Shaping a nanobody against a HicB family antitoxin

The target is a bacterial HicB family antitoxin from a type II toxin-antitoxin system. The site spans a patch of strands bearing aromatic side chains, the adjoining loops, and a helix with both acidic and hydrophobic residues.

Target sequence: MNAALYPARIWREGGVYYVQFLDLENGFTFGNTLLEAQDMAADVLSALLASCIEHGAPIPEPSSRKGKDIYLIAPDAKVQAALLLRTARASRSQGEVAEAMGTTWQAYQKIEQPDANTTLSKLQKAAKVLGKRLVIELR

Starting nanobody (VHH) sequence: QVQLQESGGGLVQPGGSLRLSCAASGSILHFHQDGWYRQAPGKQREPVAISPIDGRITYAEPVKGRFTISRDNAQNKVYLQMNSLKPEDTAVYYCWLPTDGLTHKSWGQGTQVTVSS

Here is the predicted structure of the unmutated complex.
């Protein structure tokens, strides 16, 4: 998983913009405008991904479906960071990564929490230890 | 697992009021995008009100100014205050909590609201 951007169908019906994520059955919401629907989509996506992280649940990979009513939605940046770190760590333990970073396992565990407000410096260091390069994108 | 139970529906005259209650039980890690949805006979389920954690409450246009969503976190309850009810508000009302990515629960039975003379 390289970016944690999830496709959602957003369509207008009866004056309401409905949202349904293609990969998350419980990922549906609405807005009264397209912009509001996109904001609500990001909010519900963030909530569902955070729940998966906290429960240790399998996280579905985003599908690559495209269309004019398909929007790519990013979760909140803190949730995205936690998800990408967990994915990059794969089968390694948090303790192994913490040791490679020169920190405690509790400090590293905190970085993988979906509500963590981790500094860019820490994210870069964690990415390097995981054999990755941190790339920041504004869309 | 989170379990939801809707209550407070009934028969009411146009212009009347009802207060719906949704009791949540079980382990709740995040209370996010609590909401109410409704389904009239032969219609698709539609949104009514959603309360995100970090945003303003979003109401569907037909209910703005008439309905108010609220929450009591101490009792794990969500409420929908419905005022100035109209016949087109007649539906089964369901509460919703997107709190468990592992469980794809079907909607519950809901609570019936009937607005009729």
């Amino acid at each position: 998983m390289n970016a944690a951007l999830y496709p959602a169908r957003i369509w207008r019906e009866g004056g309401v913009y409905y949202v349904q994520f293609l990969d998350l059955e419980n990922g549906f919401t609405f807005g009264n405008t397209l912009l509001e629907a996109q904001d609500m989509a990001a909010d519900v996506l963030s909530a569902l991904l955070a729940s998966c992280i906290e429960h240790g649940a399998p996280i579905p990979e985003p599908s690559s479906r495209k269309g004019k009513d398909i929007y790519l939605i990013a979760p909140d940046a803190k949730v995205q960071a936690a998800l990408l770190l967990r994915t990059a760590r794969a089968s390694r333990s948090q303790g192994e990564v913490a040791e490679a970073m020169g920190t405690t396992w509790q400090a590293y565990q905190k970085i993988e929490q979906p509500d963590a407000n981790t500094t860019l410096s820490k994210l870069q260091k964690a990415a390097k230890v995981l054999g990755k390069r941190l790339v920041i994108e504004l869309r | 697992q989170v379990q939801l139970q809707e209550s407070g529906g009934g028969l009411v005259q146009p212009g009347g009021s009802l207060r719906l209650s949704c009791a949540a039980s079980g382990s709740i890690l995040h209370f996010h995008q609590d909401g109410w949805y409704r389904q009239a006979p032969g219609k698709q389920r539609e949104p009514v009100a959603i309360s995100p954690i970090d945003g303003r409450i979003t109401y569907a246009e037909p209910v703005k100014g008439r309905f108010t969503i609220s929450r009591d976190n101490a009792q794990n309850k969500v409420y929908l205050q419905m005022n100035s009810l109209k016949p087109e508000d007649t539906a089964v009302y369901y509460c919703w909590l997107p709190t468990d990515g592992l469980t794809h629960k079907s909607w519950g039975q809901g609570t019936q609201v009937t607005v009729s003379s």

Numbering is sequential along each chain and follows no antibody scheme. All structures and effects on binding are computed predictions, not measurements. Each variant is made from, and compared with, the working design, meaning the best so far.

The binder's CDR1 His32 hydrogen-bonds to target Asp43 and touches Ala47, while its CDR3 Trp96 lies against target Asn26 and Phe28. What do p.His32Asn and p.Trp96His do together?

The variant ranks about the same and is set aside. Asn32 keeps only Ala47, and His96 just grazes its partners. A new backbone hydrogen bond from binder His104 to target Asn26 may offset the losses.

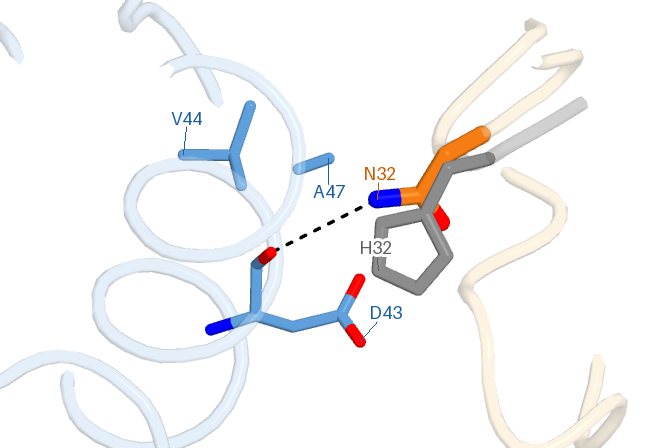
Binder p.His32Asn is shown with target Asp43, Val44 and Ala47, the old side chain gray, the new one orange and the target blue. Here and below, any dashes link polar atoms that lie close in one sampled model; the text follows the consensus of the predictions, so the two can differ.

CDR3 Asp100 only brushes target Ser51 and His55. How does p.Asp100Phe fare?

It is predicted to bind better and joins the working design. Phe100 rests against target His55 and Ala57, and its backbone hydrogen-bonds to Ser51. An aromatic ring probably covers this end of the helix better than a short, charged group.

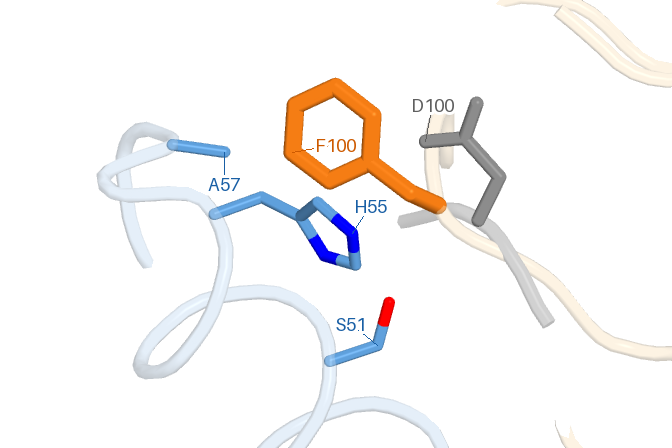
Binder p.Asp100Phe is shown with target Ser51, His55 and Ala57.

CDR1 Gln33 hydrogen-bonds to target Thr29, Asp43 and the Met40 backbone, and touches Val44. What follows from p.Gln33Ala?

The variant ranks far lower and cannot be placed reliably on the target. Alanine presumably lacks the reach and the amide needed to bridge strand and helix.

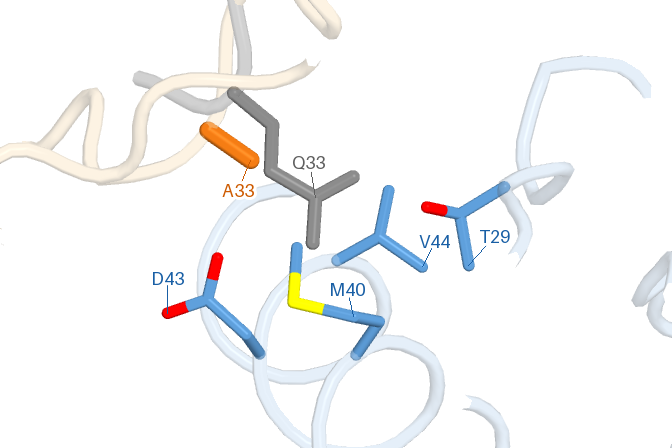
Binder p.Gln33Ala is shown with target Thr29, Met40, Asp43 and Val44.

In CDR1, His30 now has no stable partner and His32 touches target Ala47. What is the effect of p.His30Gly with p.His32Ile?

The pair greatly outperforms the working design in silico, and both are kept. Ile32 contacts target Asn26, Ala47 and Leu48, while Gly30 skims Ser51 and His55. Binder Gln33 trades its hydrogen bonds for one to the target Phe28 backbone, and binder Pro52 gains target Asp43 and Val44. Isoleucine plausibly suits the hydrophobic helix face and glycine may let the loop settle, but their contributions cannot be separated.

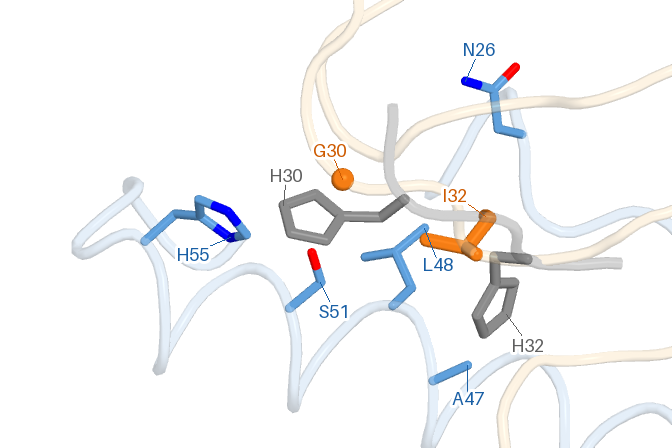
Binder p.His32Ile and p.His30Gly are shown with target Asn26, Ala47, Leu48, Ser51 and His55, the old binder laid onto the new pose.

The backbone of CDR2 Tyr59 hydrogen-bonds to target Asn32, and CDR3 Pro98 leans on target Asn26. What happens with p.Tyr59Leu and p.Pro98Asn?

The predicted effect is strongly negative. Leu59 keeps the backbone bond and Asn98 bonds to the Asn26 backbone, but binder Ile32 and Thr99 lose their links to Asn26, and binder Arg56 loses its backbone bond to target Asp43. Either replacement could be unsettling its neighbors.

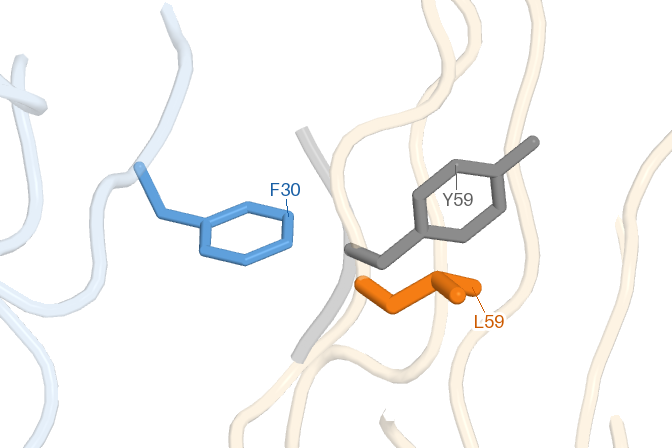
Binder p.Tyr59Leu is shown with target Phe30.

CDR2 Thr58 sits against target Phe30 and Met40 and hydrogen-bonds to Glu36. How does p.Thr58Met compare?

It is predicted to bind much worse. Met58 touches Glu36 and Met40 but gives up Phe30 and the hydrogen bond, and binder Pro52 loses target Val44. The longer, nonpolar side chain may fit this spot poorly.

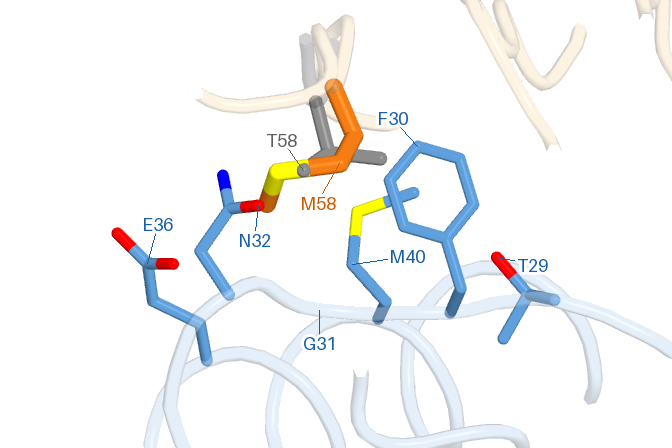
Binder p.Thr58Met is shown with target residues including Phe30, Glu36 and Met40.

Binder Gln33 now bonds to the target backbone at Asn26 and Phe28 and touches Val44, while binder Thr58 meets target Phe30, Glu36 and Met40. What comes of p.Gln33Ala plus p.Thr58Asn?

The variant underperforms badly in silico, with no dependable binding arrangement. Alanine alone did this earlier, so the result says little about asparagine.

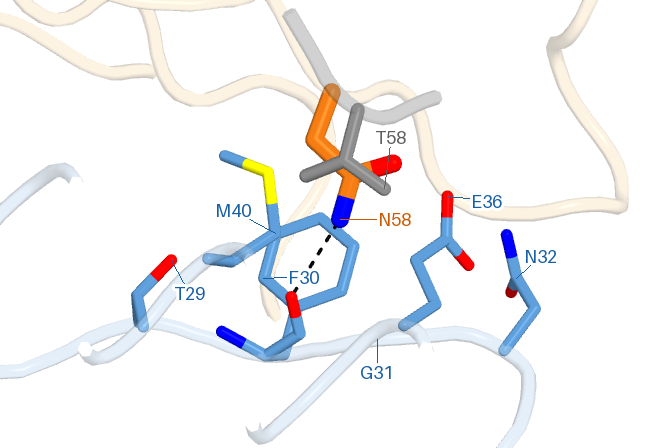
Binder p.Thr58Asn is shown with target residues including Phe30, Glu36 and Met40.

What about p.Thr58Asn alone, at the same contact with target Phe30, Glu36 and Met40?

It ranks lower. Asn58 keeps those partners and even adds a hydrogen bond to the Phe30 backbone, yet binder Pro52 loses target Val44, as it does with methionine. Threonine's compact, branched shape may matter more than an extra bond.

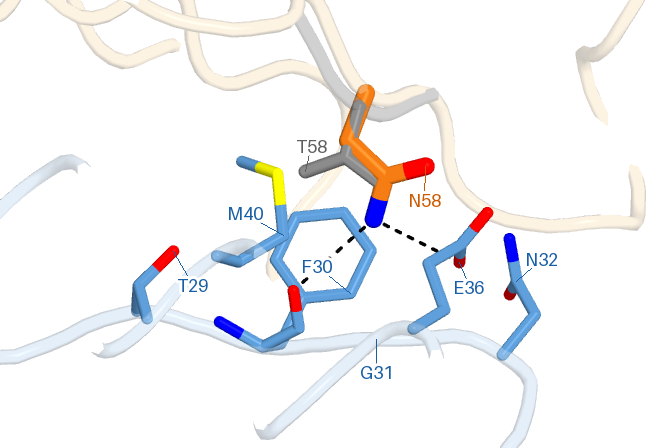
Binder p.Thr58Asn is shown with target Thr29 through Asn32, Glu36 and Met40.

CDR2 Arg56 forms salt bridges with target Asp39 and Asp43, and binder Gln33 holds the target backbone at Asn26 and Phe28. How does p.Arg56Lys fare alongside p.Gln33Ala?

Together they are predicted to impair binding severely, and no convincing complex emerges. Losing the glutamine could again suffice, leaving lysine's role open.

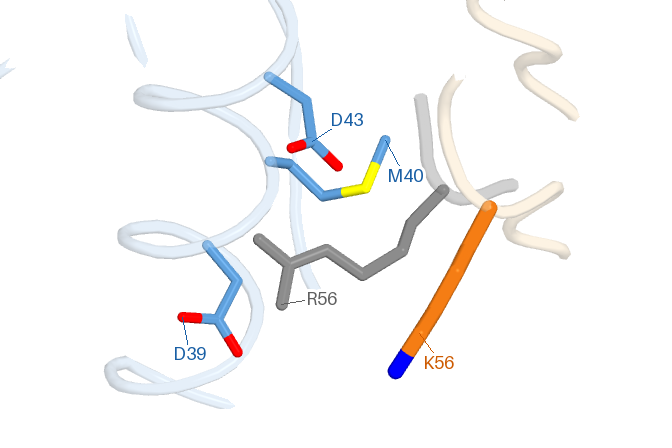
Binder p.Arg56Lys is shown with target Asp39, Met40 and Asp43.

Binder Tyr59 bonds to target Asn32 through its backbone. What does p.Tyr59Val do?

It ranks far lower, although that bond survives. Binder Ile32 loses target Asn26 and Leu48, and binder Gln33 leaves the Phe28 backbone for its earlier partners. The tyrosine may help set the binder's orientation in a way aliphatic residues cannot, which would also fit the leucine variant.

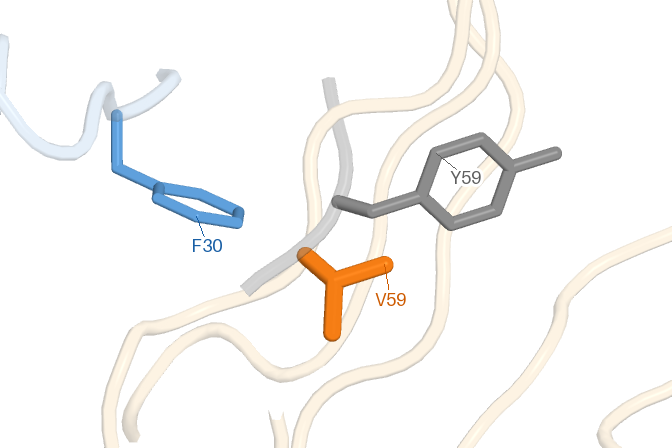
Binder p.Tyr59Val is shown with target Phe30.

CDR3 Thr99 makes a backbone hydrogen bond to target Asn26. What results from p.Thr99Val, which swaps a hydroxyl for a methyl?

Predicted binding is much worse. The bond remains, and the only contact lost is between binder Pro52 and target Val44. The contacts do not explain so large a drop.

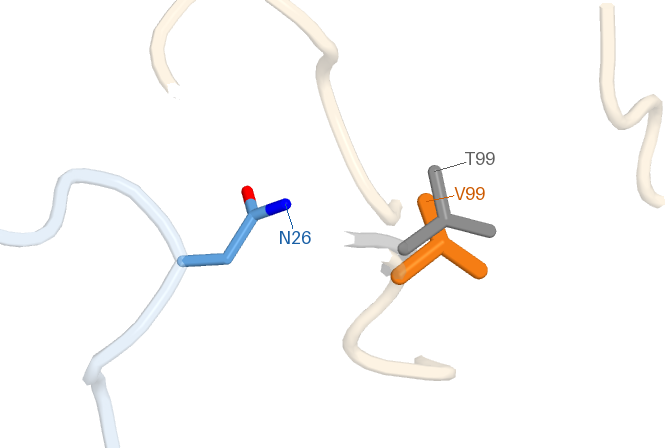
Binder p.Thr99Val is shown with target Asn26.

CDR2 Pro52 nestles against target Met40, Asp43 and Val44. How does p.Pro52Asp fare?

The predicted effect is strongly negative, with no trustworthy placement of the binder. A carboxylate is probably repelled by Asp43 and poorly solvated beside the hydrophobic residues, and proline's rigidity is lost too.

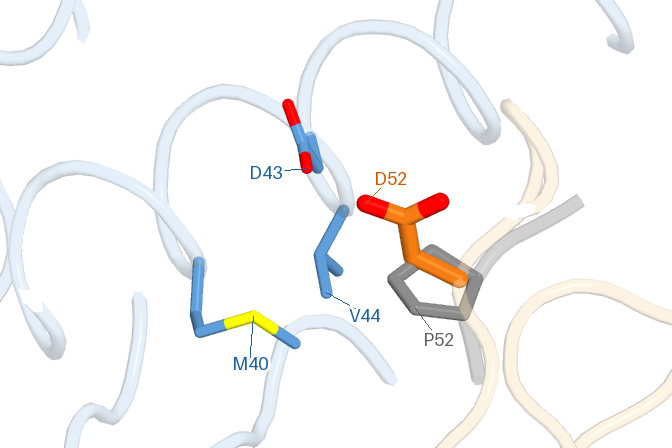
Binder p.Pro52Asp is laid onto the earlier design's pose, with target Met40, Asp43 and Val44.

CDR2 Ile50 lies against target Thr29 and Phe30. What is the effect of p.Ile50Ser?

It is predicted to improve binding and is carried forward. Ser50 keeps Phe30 and hydrogen-bonds to Thr29, although binder Gln33 loses target Val44. A small hydroxyl-bearing residue seems to suit this polar spot on the strand better than hydrophobic bulk.

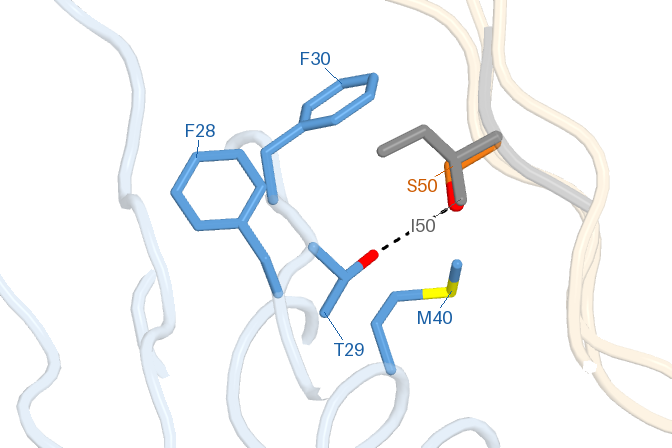
Binder p.Ile50Ser is shown with target Phe28, Thr29, Phe30 and Met40.

Binder Arg56 engages target Asp39 and Asp43 through salt bridges and hydrogen bonds. What does p.Arg56Lys do alone?

It underperforms by a wide margin in silico. Lys56 finds no lasting partner, and the binder's Ile32, Gln33 and Ser50 lose their links to target Asn26, Phe28 and Thr29, respectively, as Gln33 shifts to Thr29 and Met40. Charge alone seems insufficient: arginine's longer reach and broad guanidinium group probably let it span both aspartates.

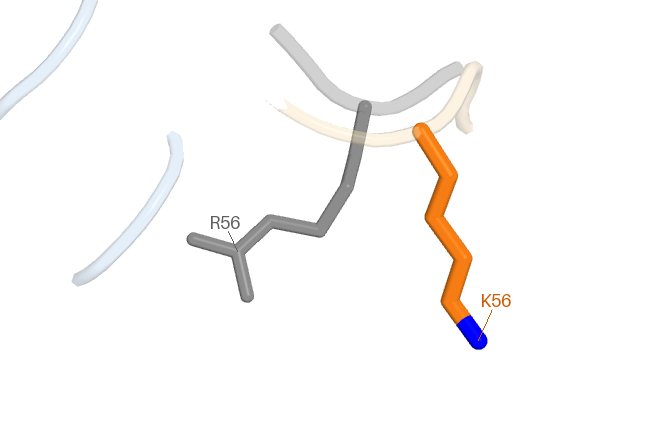
Binder p.Arg56Lys is shown with the old binder laid onto the new pose and no target residue close enough to draw.

Binder Ser50 bonds to target Thr29 and touches Phe30, while CDR3 His104 hydrogen-bonds to target Glu25. What follows from p.Ser50Ile with p.His104Gly?

The variant ranks far lower. Ile50 meets target Phe30 and Met40 without the Thr29 bond, Gly104 merely grazes Asn26, and binder Gln33 again leaves the Phe28 backbone. Undoing the serine likely explains part of the drop. Losing Glu25 may add to it, but that change is not tested alone.

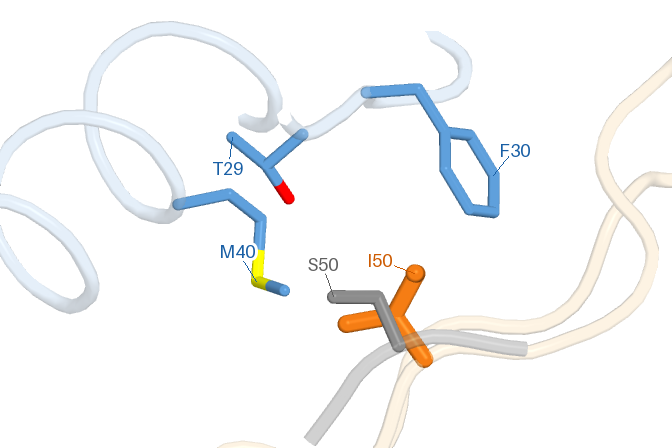
Binder p.Ser50Ile is shown with target Thr29, Phe30 and Met40.

Binder Pro98 rests on target Asn26. How does p.Pro98Ser compare?

The predicted effect is neutral, so proline stays. Ser98 only brushes target Asn26 and Phe28, and binder Ile32 and Tyr37 lose those respective partners. Gains elsewhere may compensate: binder Gln33 reaches target Val44 and the Asn26 backbone, and binder Ile53 meets target Ala47.

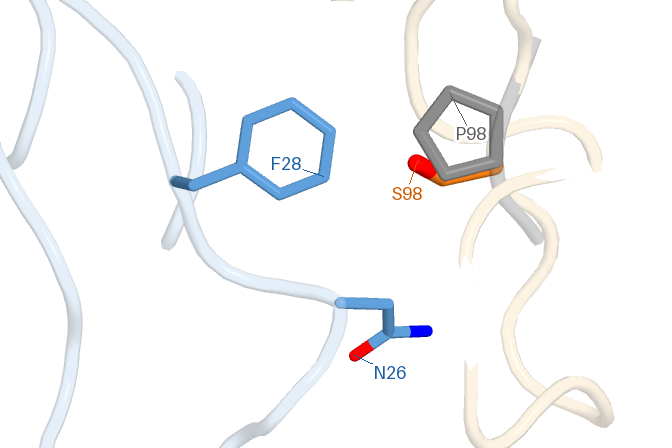
Binder p.Pro98Ser is shown with target Asn26 and Phe28.

The best design overall carries p.His30Gly, p.His32Ile, p.Ile50Ser and p.Asp100Phe. It ranks far higher than the start, and its interface is predicted with confidence.

Final sequence: QVQLQESGGGLVQPGGSLRLSCAASGSILGFIQDGWYRQAPGKQREPVASSPIDGRITYAEPVKGRFTISRDNAQNKVYLQMNSLKPEDTAVYYCWLPTFGLTHKSWGQGTQVTVSS

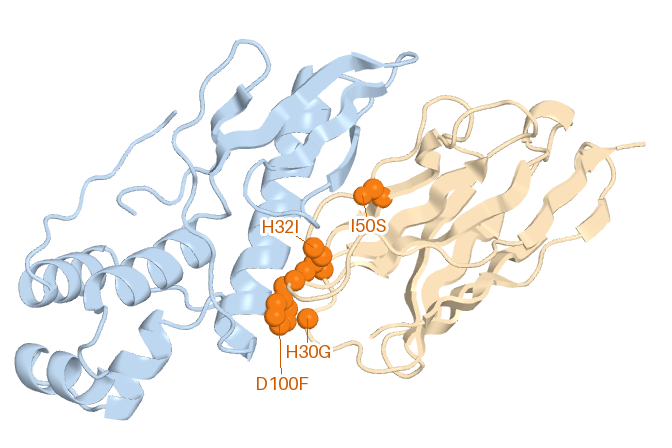
The whole final complex is shown with the target pale blue, the binder pale orange and the side chains that differ from the start as orange spheres.

Along the target's helix, the predictions favor a binder with an aromatic residue at 100 against His55 and Ala57, and a hydrophobic Ile32, paired with Gly30, against Ala47 and Leu48. They also favor the binder's uncharged Pro52 beside target Met40 and Val44, and arginine specifically at 56 for target Asp39 and Asp43.

Near the strands, they favor polar binder residues of well-matched size: Gln33 reaching the target's Phe28 backbone, Ser50 bonding to Thr29, and Thr58 fitting between Phe30 and Glu36. The binder's Tyr59 and Thr99 are worth keeping although they bond through their backbones, as perhaps is His104, while position 98 tolerates serine. The predictions argue against truncating Gln33, placing an acid at 52, enlarging Thr58, or assuming that a similar side chain will do at 56 or 99.